The antibody covered a surface of strands, neighbouring loops and helices on a PadR family transcriptional regulator from Saliphagus, where acidic side chains lay among tyrosines and small hydrophobic patches. All structures and binding outcomes described here were computed predictions, not measurements.

Target sequence: MADLTGFQRDLLFVLSGMGTPSGSELMSEVEQSQDRPVLHGRLYSNLDELVEAGYIEKGELDGRTNYYALTDEGYEKLRARHEWEQEHLEARPAADAE

Starting antibody Fv: VH: QVQLQESGPGLVAPSQSLSITCTVSGFSLTENHVNWVRQPPGKGLEWLGMIRFNGRTAYNSALKSRLSISKDNSKSQVFLKMNSLHTDDTARYYCARRFPMALAYWGQGTTLTVSS VL: DIVLTQSPASLSASVGETVTITCRASGNIINILAWYQQKQGKSPQLLVYYASNLADGVPSRFSGSGSGTQYSLKINSLQPEDFGSYYCQHSSSKSVTFGGGTKLEIK

The two are predicted to dock like this:
Amino acid sequence: MADLTGFQRDLLFVLSGMGTPSGSELMSEVEQSQDRPVLHGRLYSNLDELVEAGYIEKGELDGRTNYYALTDEGYEKLRARHEWEQEHLEARPAADAE
Amino acid sequence: QVQLQESGPGLVAPSQSLSITCTVSGFSLTENHVNWVRQPPGKGLEWLGMIRFNGRTAYNSALKSRLSISKDNSKSQVFLKMNSLHTDDTARYYCARRFPMALAYWGQGTTLTVSS
Amino acid sequence: DIVLTQSPASLSASVGETVTITCRASGNIINILAWYQQKQGKSPQLLVYYASNLADGVPSRFSGSGSGTQYSLKINSLQPEDFGSYYCQHSSSKSVTFGGGTKLEIK
Repeated sequence: MADLTGFQRDLLFVLSGMGTPSGSELMSEVEQSQDRPVLHGRLYSNLDELVEAGYIEKGELDGRTNYYALTDEGYEKLRARHEWEQEHLEARPAADAE
Repeated sequence: QVQLQESGPGLVAPSQSLSITCTVSGFSLTENHVNWVRQPPGKGLEWLGMIRFNGRTAYNSALKSRLSISKDNSKSQVFLKMNSLHTDDTARYYCARRFPMALAYWGQGTTLTVSS
Repeated sequence: DIVLTQSPASLSASVGETVTITCRASGNIINILAWYQQKQGKSPQLLVYYASNLADGVPSRFSGSGSGTQYSLKINSLQPEDFGSYYCQHSSSKSVTFGGGTKLEIK
């Protein structure tokens, strides 16, 4: 549950459904998911932080394009967050148990 | 035109050290990860380690104490060093360019025989 | 570390048959699974990455599938050039693991 920003967590969740996109493909999907534009500088600086943390793998797809892929460690971050969210939602008092 | 080519000593005595060079072309070592894999005669593939685009390494935990991977970006060369050789280290040694979580481009491999 | 168990270890089939090779992981590998073909005396060649994506130049008679801990490589309508050994592979950020291999022989 960690030290990720909300935007970084969103990047990991979007990436988890995409396999091995390019940065531009990931950017498009994030913009669709959030229904708002995303600045290039914001995207790539946050991707680089996630690469340094070991949650995303970055490499060269071809001479012009990098790929990004969720790591096992990145997935475990998401799974831990999801379980934490479920625990809190399930702890919600039943409004109409009667 | 991605190419990788391994070159090594061929025959080495037990307890000595191995040094293999992977020379690459068609891609930059500052943008790509390179992995080392070996295959004993008639057996399966065993990952040895990798060096990432930024120079950070990772190793097979069973072999880590004996392995060292380094590179020279300007010469397009990656180096595998393995100490304290046994006859069980007899294998074909490959270098490969990492592709999204896989290994898409492999060298032809070089055979190492460890024999007294 | 993840352990990959391939089955069968060997398989005999005729040209034109369809075969399936399986790979079981010791834990959830979230589709981070590749398949390789290795012909006798040659380097491995990537067939499939990320469980189901065909690598460039791989014939469409090859397909990968699966999720979680269970993955398969299917080869439709075997051709003479398809005989050889097949390996599955998983990567984490810090390691790479191969399955034990499946030798596909002509019947």

The prefixes H: and L: mark the antibody's heavy and light chains, each numbered sequentially, and target residues carry no prefix.

At the start, the heavy chain held the strands. H:Glu31, H:Asn32 and H:Arg97 hydrogen-bonded to Glu60, H:Arg98 formed a salt bridge with Glu57, and H:Phe99, H:Pro100 and H:Met101 lay against Leu61, Tyr67 and Ala69, respectively. The light chain covered the helix bearing Asp72, Glu73 and Tyr75. Each mutant was made from, and compared with, the best design so far, called the incumbent.

H:Asn32→Gln with L:Ser93→His brought a large predicted loss. The asparagine had hydrogen-bonded to Glu60, while the serine had touched Thr71 and bonded to Glu73. Larger side chains may have fitted poorly, but the mutant could not be placed reliably on the target, and neither mutation could be blamed alone.

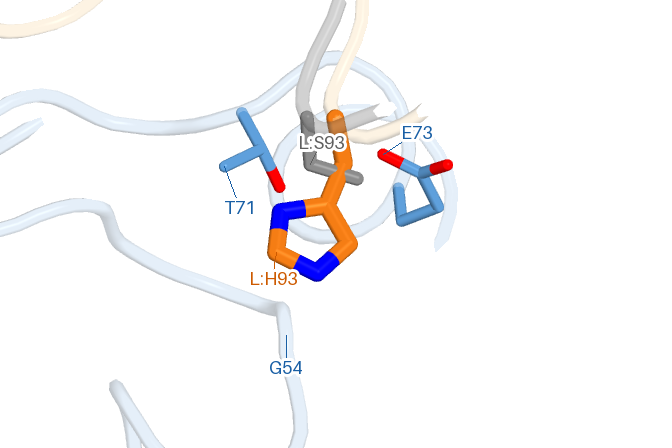
L:Ser93→His near Gly54, Thr71 and Glu73, with the old side chain gray, the new one orange and target residues blue. Here and below, any dashes link polar atoms that lie close in one sampled model; the text counts only contacts that most of the models share.

L:Ser92→Asn was expected to hurt binding. This CDR-L3 serine had rested against Asp72, where a bulkier amide may have lacked room. No dependable model of the complex emerged to confirm that.

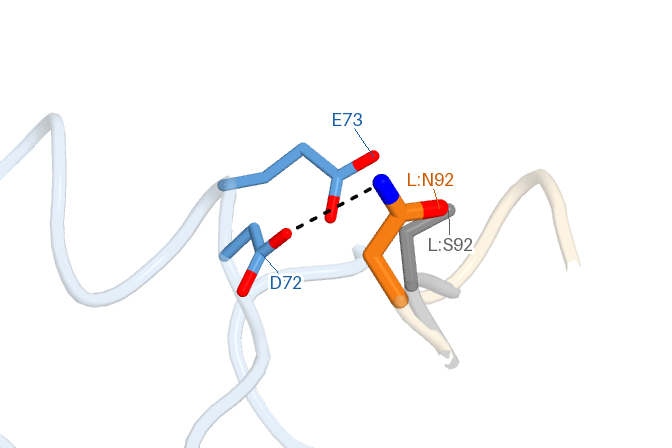
L:Ser92→Asn beside target Asp72 and Glu73.

With H:Asn32→Ser, predicted binding was greatly reduced. Serine can also donate a hydrogen bond, but its shorter side chain perhaps could not reproduce the amide's link to Glu60. The antibody's position on the target became uncertain.

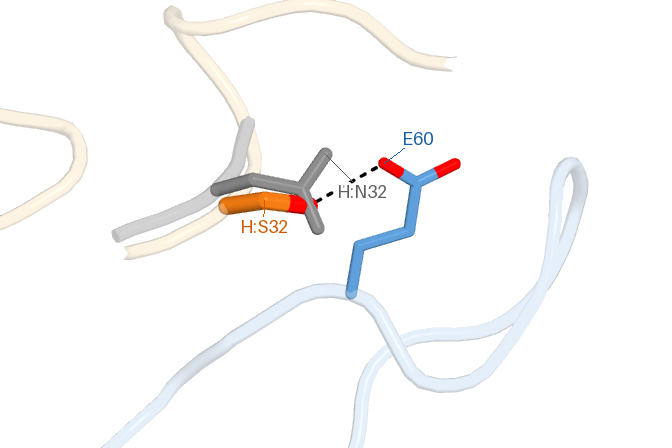
H:Asn32→Ser beside target Glu60.

H:Phe99→Glu together with L:Ile30→Arg was predicted to destabilize the complex severely. The original residues had lain against Leu61 and Tyr75, respectively. Putting charges into nonpolar contacts carries a desolvation cost, a plausible explanation, although the mutant's contacts were unresolved and the mutations were not separated.

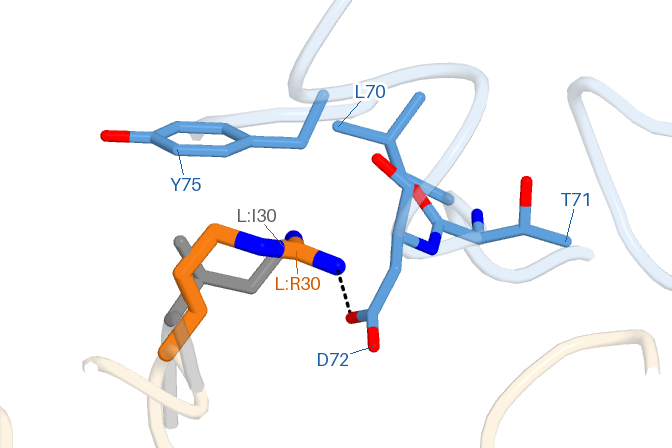
L:Ile30→Arg with target Leu70, Thr71, Asp72 and Tyr75.

L:Ser95→Ala left predicted binding unchanged. Neither side chain touched the target consistently, so the hydroxyl apparently contributed little. Elsewhere H:Phe53 settled against Val51 without evident benefit, and the mutation was not kept.

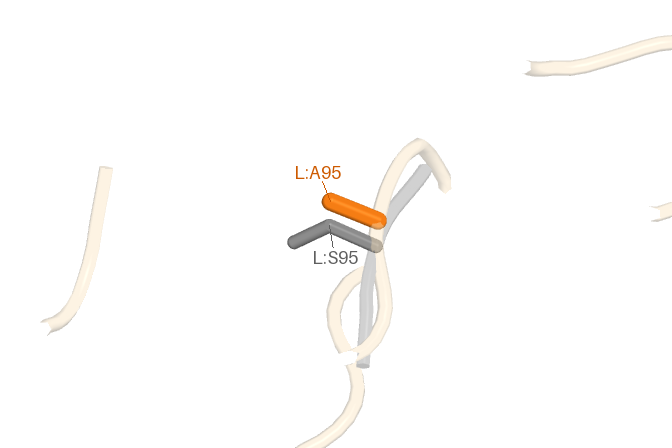
L:Ser95→Ala, with no target residue near enough to be drawn.

H:Asn32→Asp was expected to reduce affinity sharply. Aspartate has nearly the shape of asparagine but exchanges its hydrogen-bond donor for a negative charge, which probably repelled Glu60. No convincing bound arrangement was found.

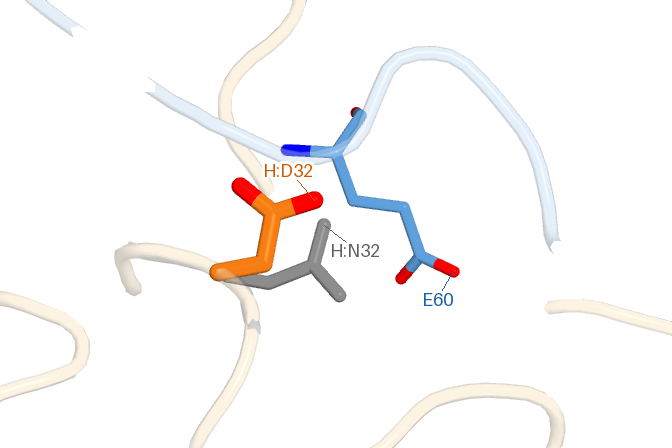
H:Asn32→Asp beside target Glu60, with the mutant laid onto the earlier design's pose.

Combining H:Arg97→Glu with L:Ile32→Leu made no appreciable predicted difference. The arginine's hydrogen bond to the Glu60 backbone disappeared, as did those from H:Glu31 to Glu60 and H:His33 to Lys58. However, leucine sat more closely on Asp72 than isoleucine had, and H:His33, H:Phe53 and H:Phe99 gained packing. These changes may have cancelled out, and the starting design remained the incumbent.

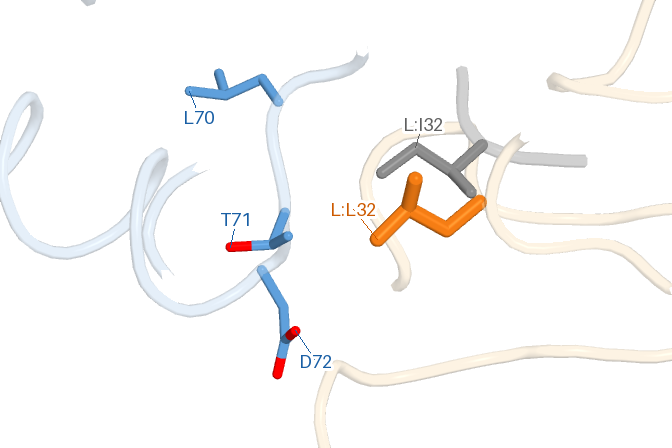
L:Ile32→Leu with target Leu70, Thr71 and Asp72.

L:Ser92→Gly improved predicted binding and gave a new incumbent. Glycine only grazed Asp72, and L:His90 lost its hydrogen bond to that residue, but neighbouring L:Ser93 gained backbone and side-chain hydrogen bonds to it. H:Phe53 also met Val51. Removing a side chain probably let CDR-L3 fit the helix better, so that the benefit arrived through a neighbour.

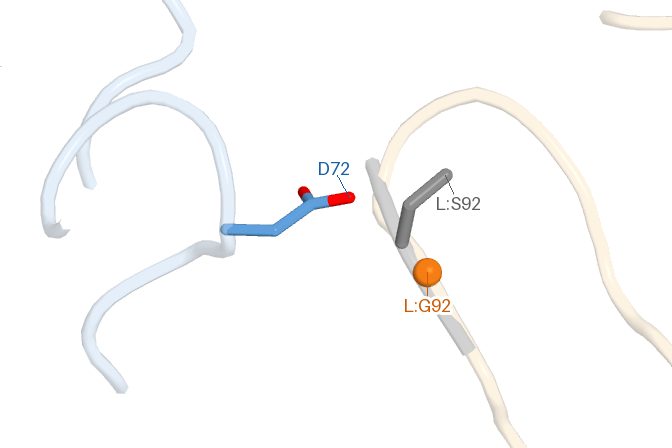
L:Ser92→Gly beside target Asp72.

After H:Glu31→Asp, predicted binding was about the same, and the incumbent stayed. The hydrogen bond to Glu60 joined backbone to backbone and survived the shortening. The new carboxylate lay near that of Glu60, without an evident penalty.

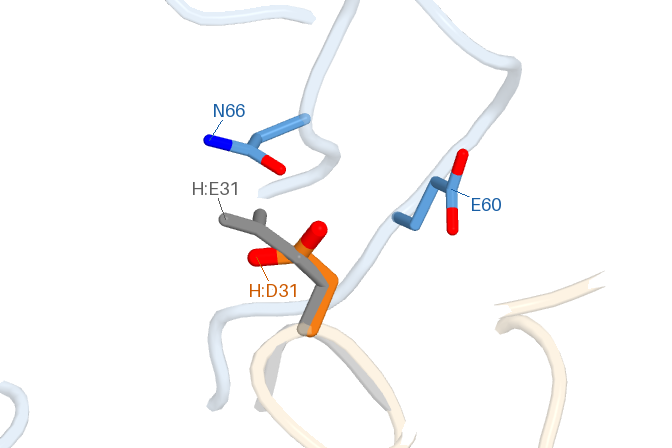
H:Glu31→Asp with target Glu60 and Asn66.

L:Ile30→Tyr was expected to enhance affinity and was carried forward. Isoleucine had contacted Tyr75, whereas tyrosine extended along the helix to Glu76 and Arg79 as well and hydrogen-bonded to them. Nearby, L:Ile32 closed onto Asp72 and Tyr75. A broad ring tipped with a hydroxyl, able to donate and accept hydrogen bonds, seemed well suited to this partly aromatic, partly charged surface.

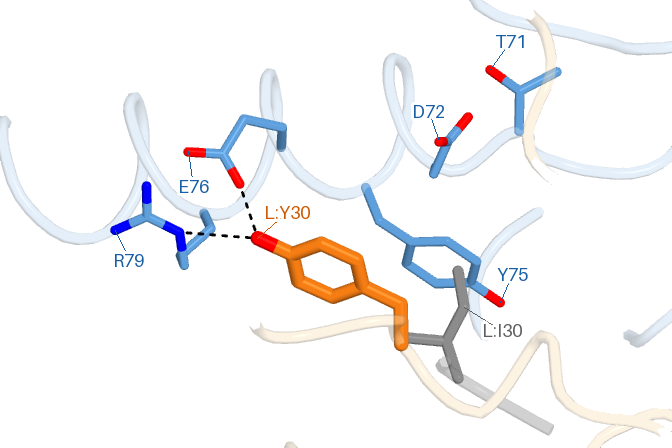
L:Ile30→Tyr with target Thr71, Asp72, Tyr75, Glu76 and Arg79.

H:Phe53→Tyr was predicted to be neutral and was not adopted. Either ring leaned on Val51 from CDR-H2, and the added hydroxyl found no hydrogen-bond partner on the target.

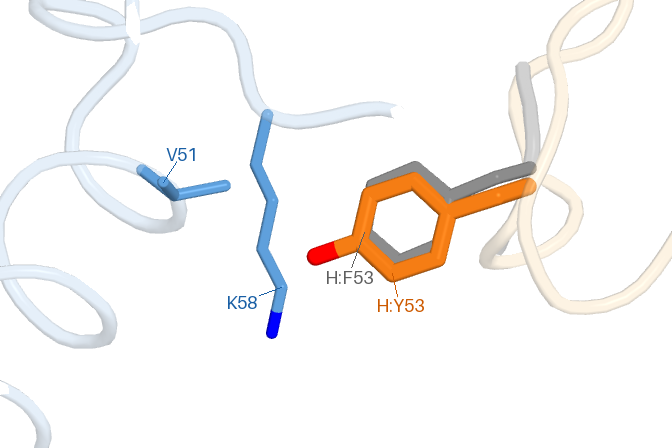
H:Phe53→Tyr near target Val51 and Lys58.

Pairing H:Asn32→Arg with L:Tyr50→Met produced a large predicted loss. In the incumbent, the asparagine bonded to Glu60 and the tyrosine rested on Thr20, but the mutant had no well-defined binding mode. Arginine complemented Glu60 in charge yet may have been too long, and removing the aromatic ring could also have contributed.

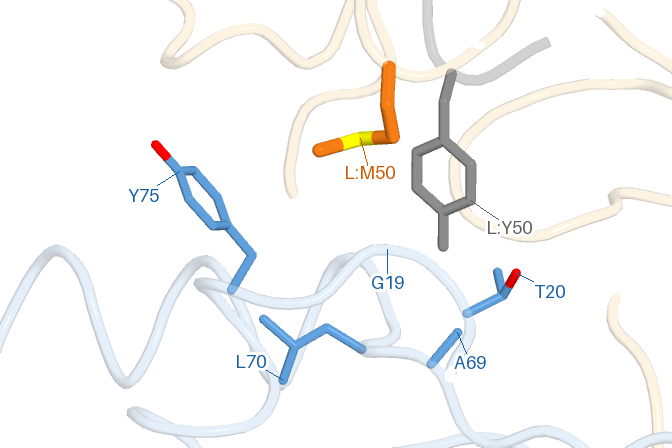
L:Tyr50→Met with target Gly19, Thr20, Ala69, Leu70 and Tyr75.

H:Phe27→Lys reduced predicted binding. Phenylalanine had scarcely reached Glu60, whereas lysine lay against it and formed a salt bridge, so the direct contacts did not explain the loss. H:Glu31 also came close to the like charge of Glu60, and the ring may have been supporting the shape of CDR-H1.

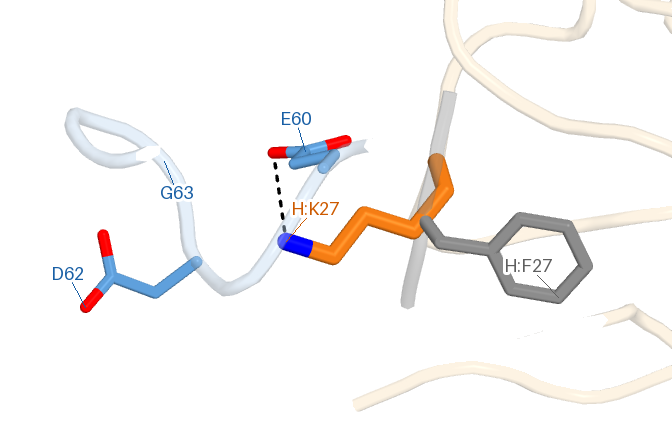
H:Phe27→Lys with target Glu60, Asp62 and Gly63.

L:Tyr30→Phe with L:Ser93→Leu was predicted to destabilize the complex. Phenylalanine still lay along the helix but could not hydrogen-bond to Glu76 or Arg79. Leucine touched Glu57 and Thr71 but gave up the serine's bonds to Asp72. Although L:His90 regained its bond to Asp72, losing the hydroxyls probably outweighed this, with each mutation's share unknown.

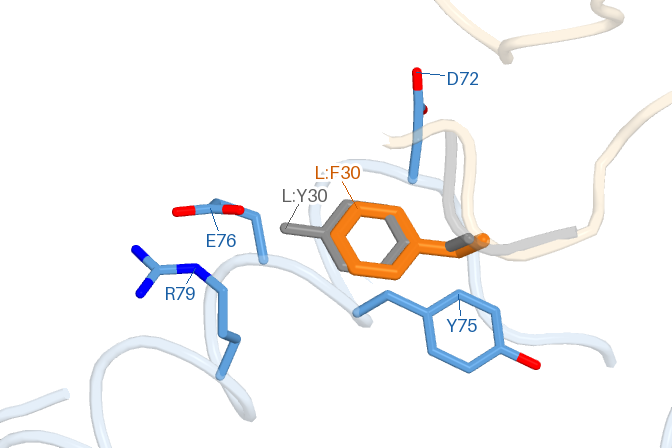
L:Tyr30→Phe with target Asp72, Tyr75, Glu76 and Arg79.

H:Phe53→Tyr with H:Pro100→Leu gave a predicted gain, and both entered the incumbent. Proline had touched Thr20 and Tyr67, while leucine kept the Tyr67 contact and added a backbone hydrogen bond to it, perhaps through the backbone NH that proline lacks. H:Tyr53 only brushed Val51 and had been neutral alone in the same background, making leucine the likelier source of the gain.

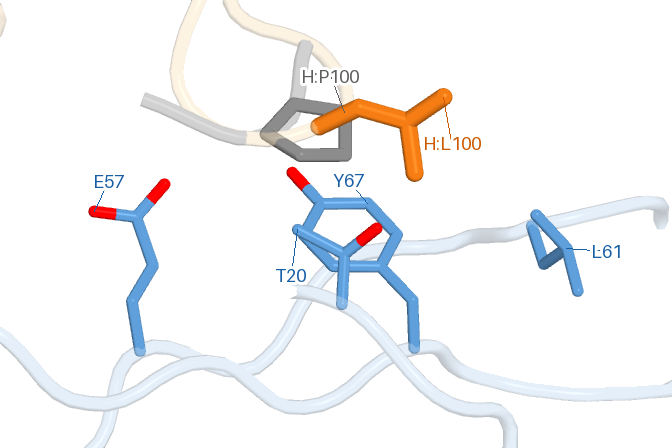
H:Pro100→Leu with target Thr20, Glu57, Leu61 and Tyr67.

L:Lys94→Asn was expected to reduce affinity. Lysine had formed a salt bridge with Glu73, whereas the shorter, neutral asparagine made no lasting contact, and L:Ile32 slipped off Asp72. The positive charge had probably helped to hold the light chain against this acidic helix.

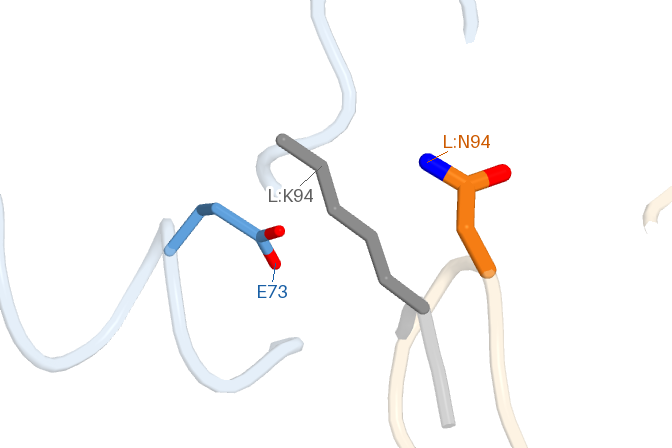
L:Lys94→Asn beside target Glu73.

The best design overall carried L:Ser92→Gly, L:Ile30→Tyr, H:Phe53→Tyr and H:Pro100→Leu. Its predicted binding was greatly improved over the start, and its interface was modelled with moderate confidence.

Final antibody Fv: VH: QVQLQESGPGLVAPSQSLSITCTVSGFSLTENHVNWVRQPPGKGLEWLGMIRYNGRTAYNSALKSRLSISKDNSKSQVFLKMNSLHTDDTARYYCARRFLMALAYWGQGTTLTVSS VL: DIVLTQSPASLSASVGETVTITCRASGNIYNILAWYQQKQGKSPQLLVYYASNLADGVPSRFSGSGSGTQYSLKINSLQPEDFGSYYCQHSGSKSVTFGGGTKLEIK

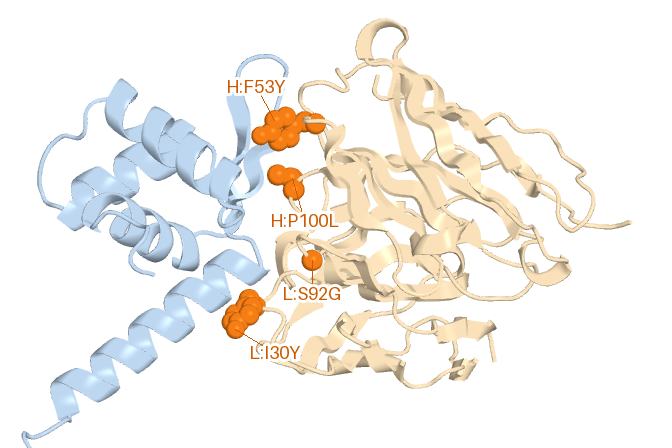
The whole final complex, with the target pale blue, the antibody pale orange and side chains that differ from the start as orange spheres.

Around the strands, the predictions favored asparagine at H:32, a short, neutral donor facing Glu60. Every mutant that replaced it fared far worse, with serine and aspartate tested alone. They also appeared to favor leucine over proline at H:100, combining packing with a backbone hydrogen bond to Tyr67. H:His33 at the Lys58 backbone, positive H:Arg98 at Glu57 and hydrophobic H:Phe99 and H:Met101 also carried this side of the interface, though none was varied alone.

Along the acidic helix, the predictions favored tyrosine at L:30 reaching Glu76 and Arg79, glycine at L:92 beside a serine at L:93 that bonded to Asp72, and lysine at L:94 opposite Glu73. Conservative changes at H:31, H:53 and L:95 mattered little. The changes to avoid were added bulk at L:92, loss of the charge at L:94, lysine in place of the ring at H:27 and, on the weaker evidence of paired mutations, charging the nonpolar contacts or removing the hydroxyls that faced the helix.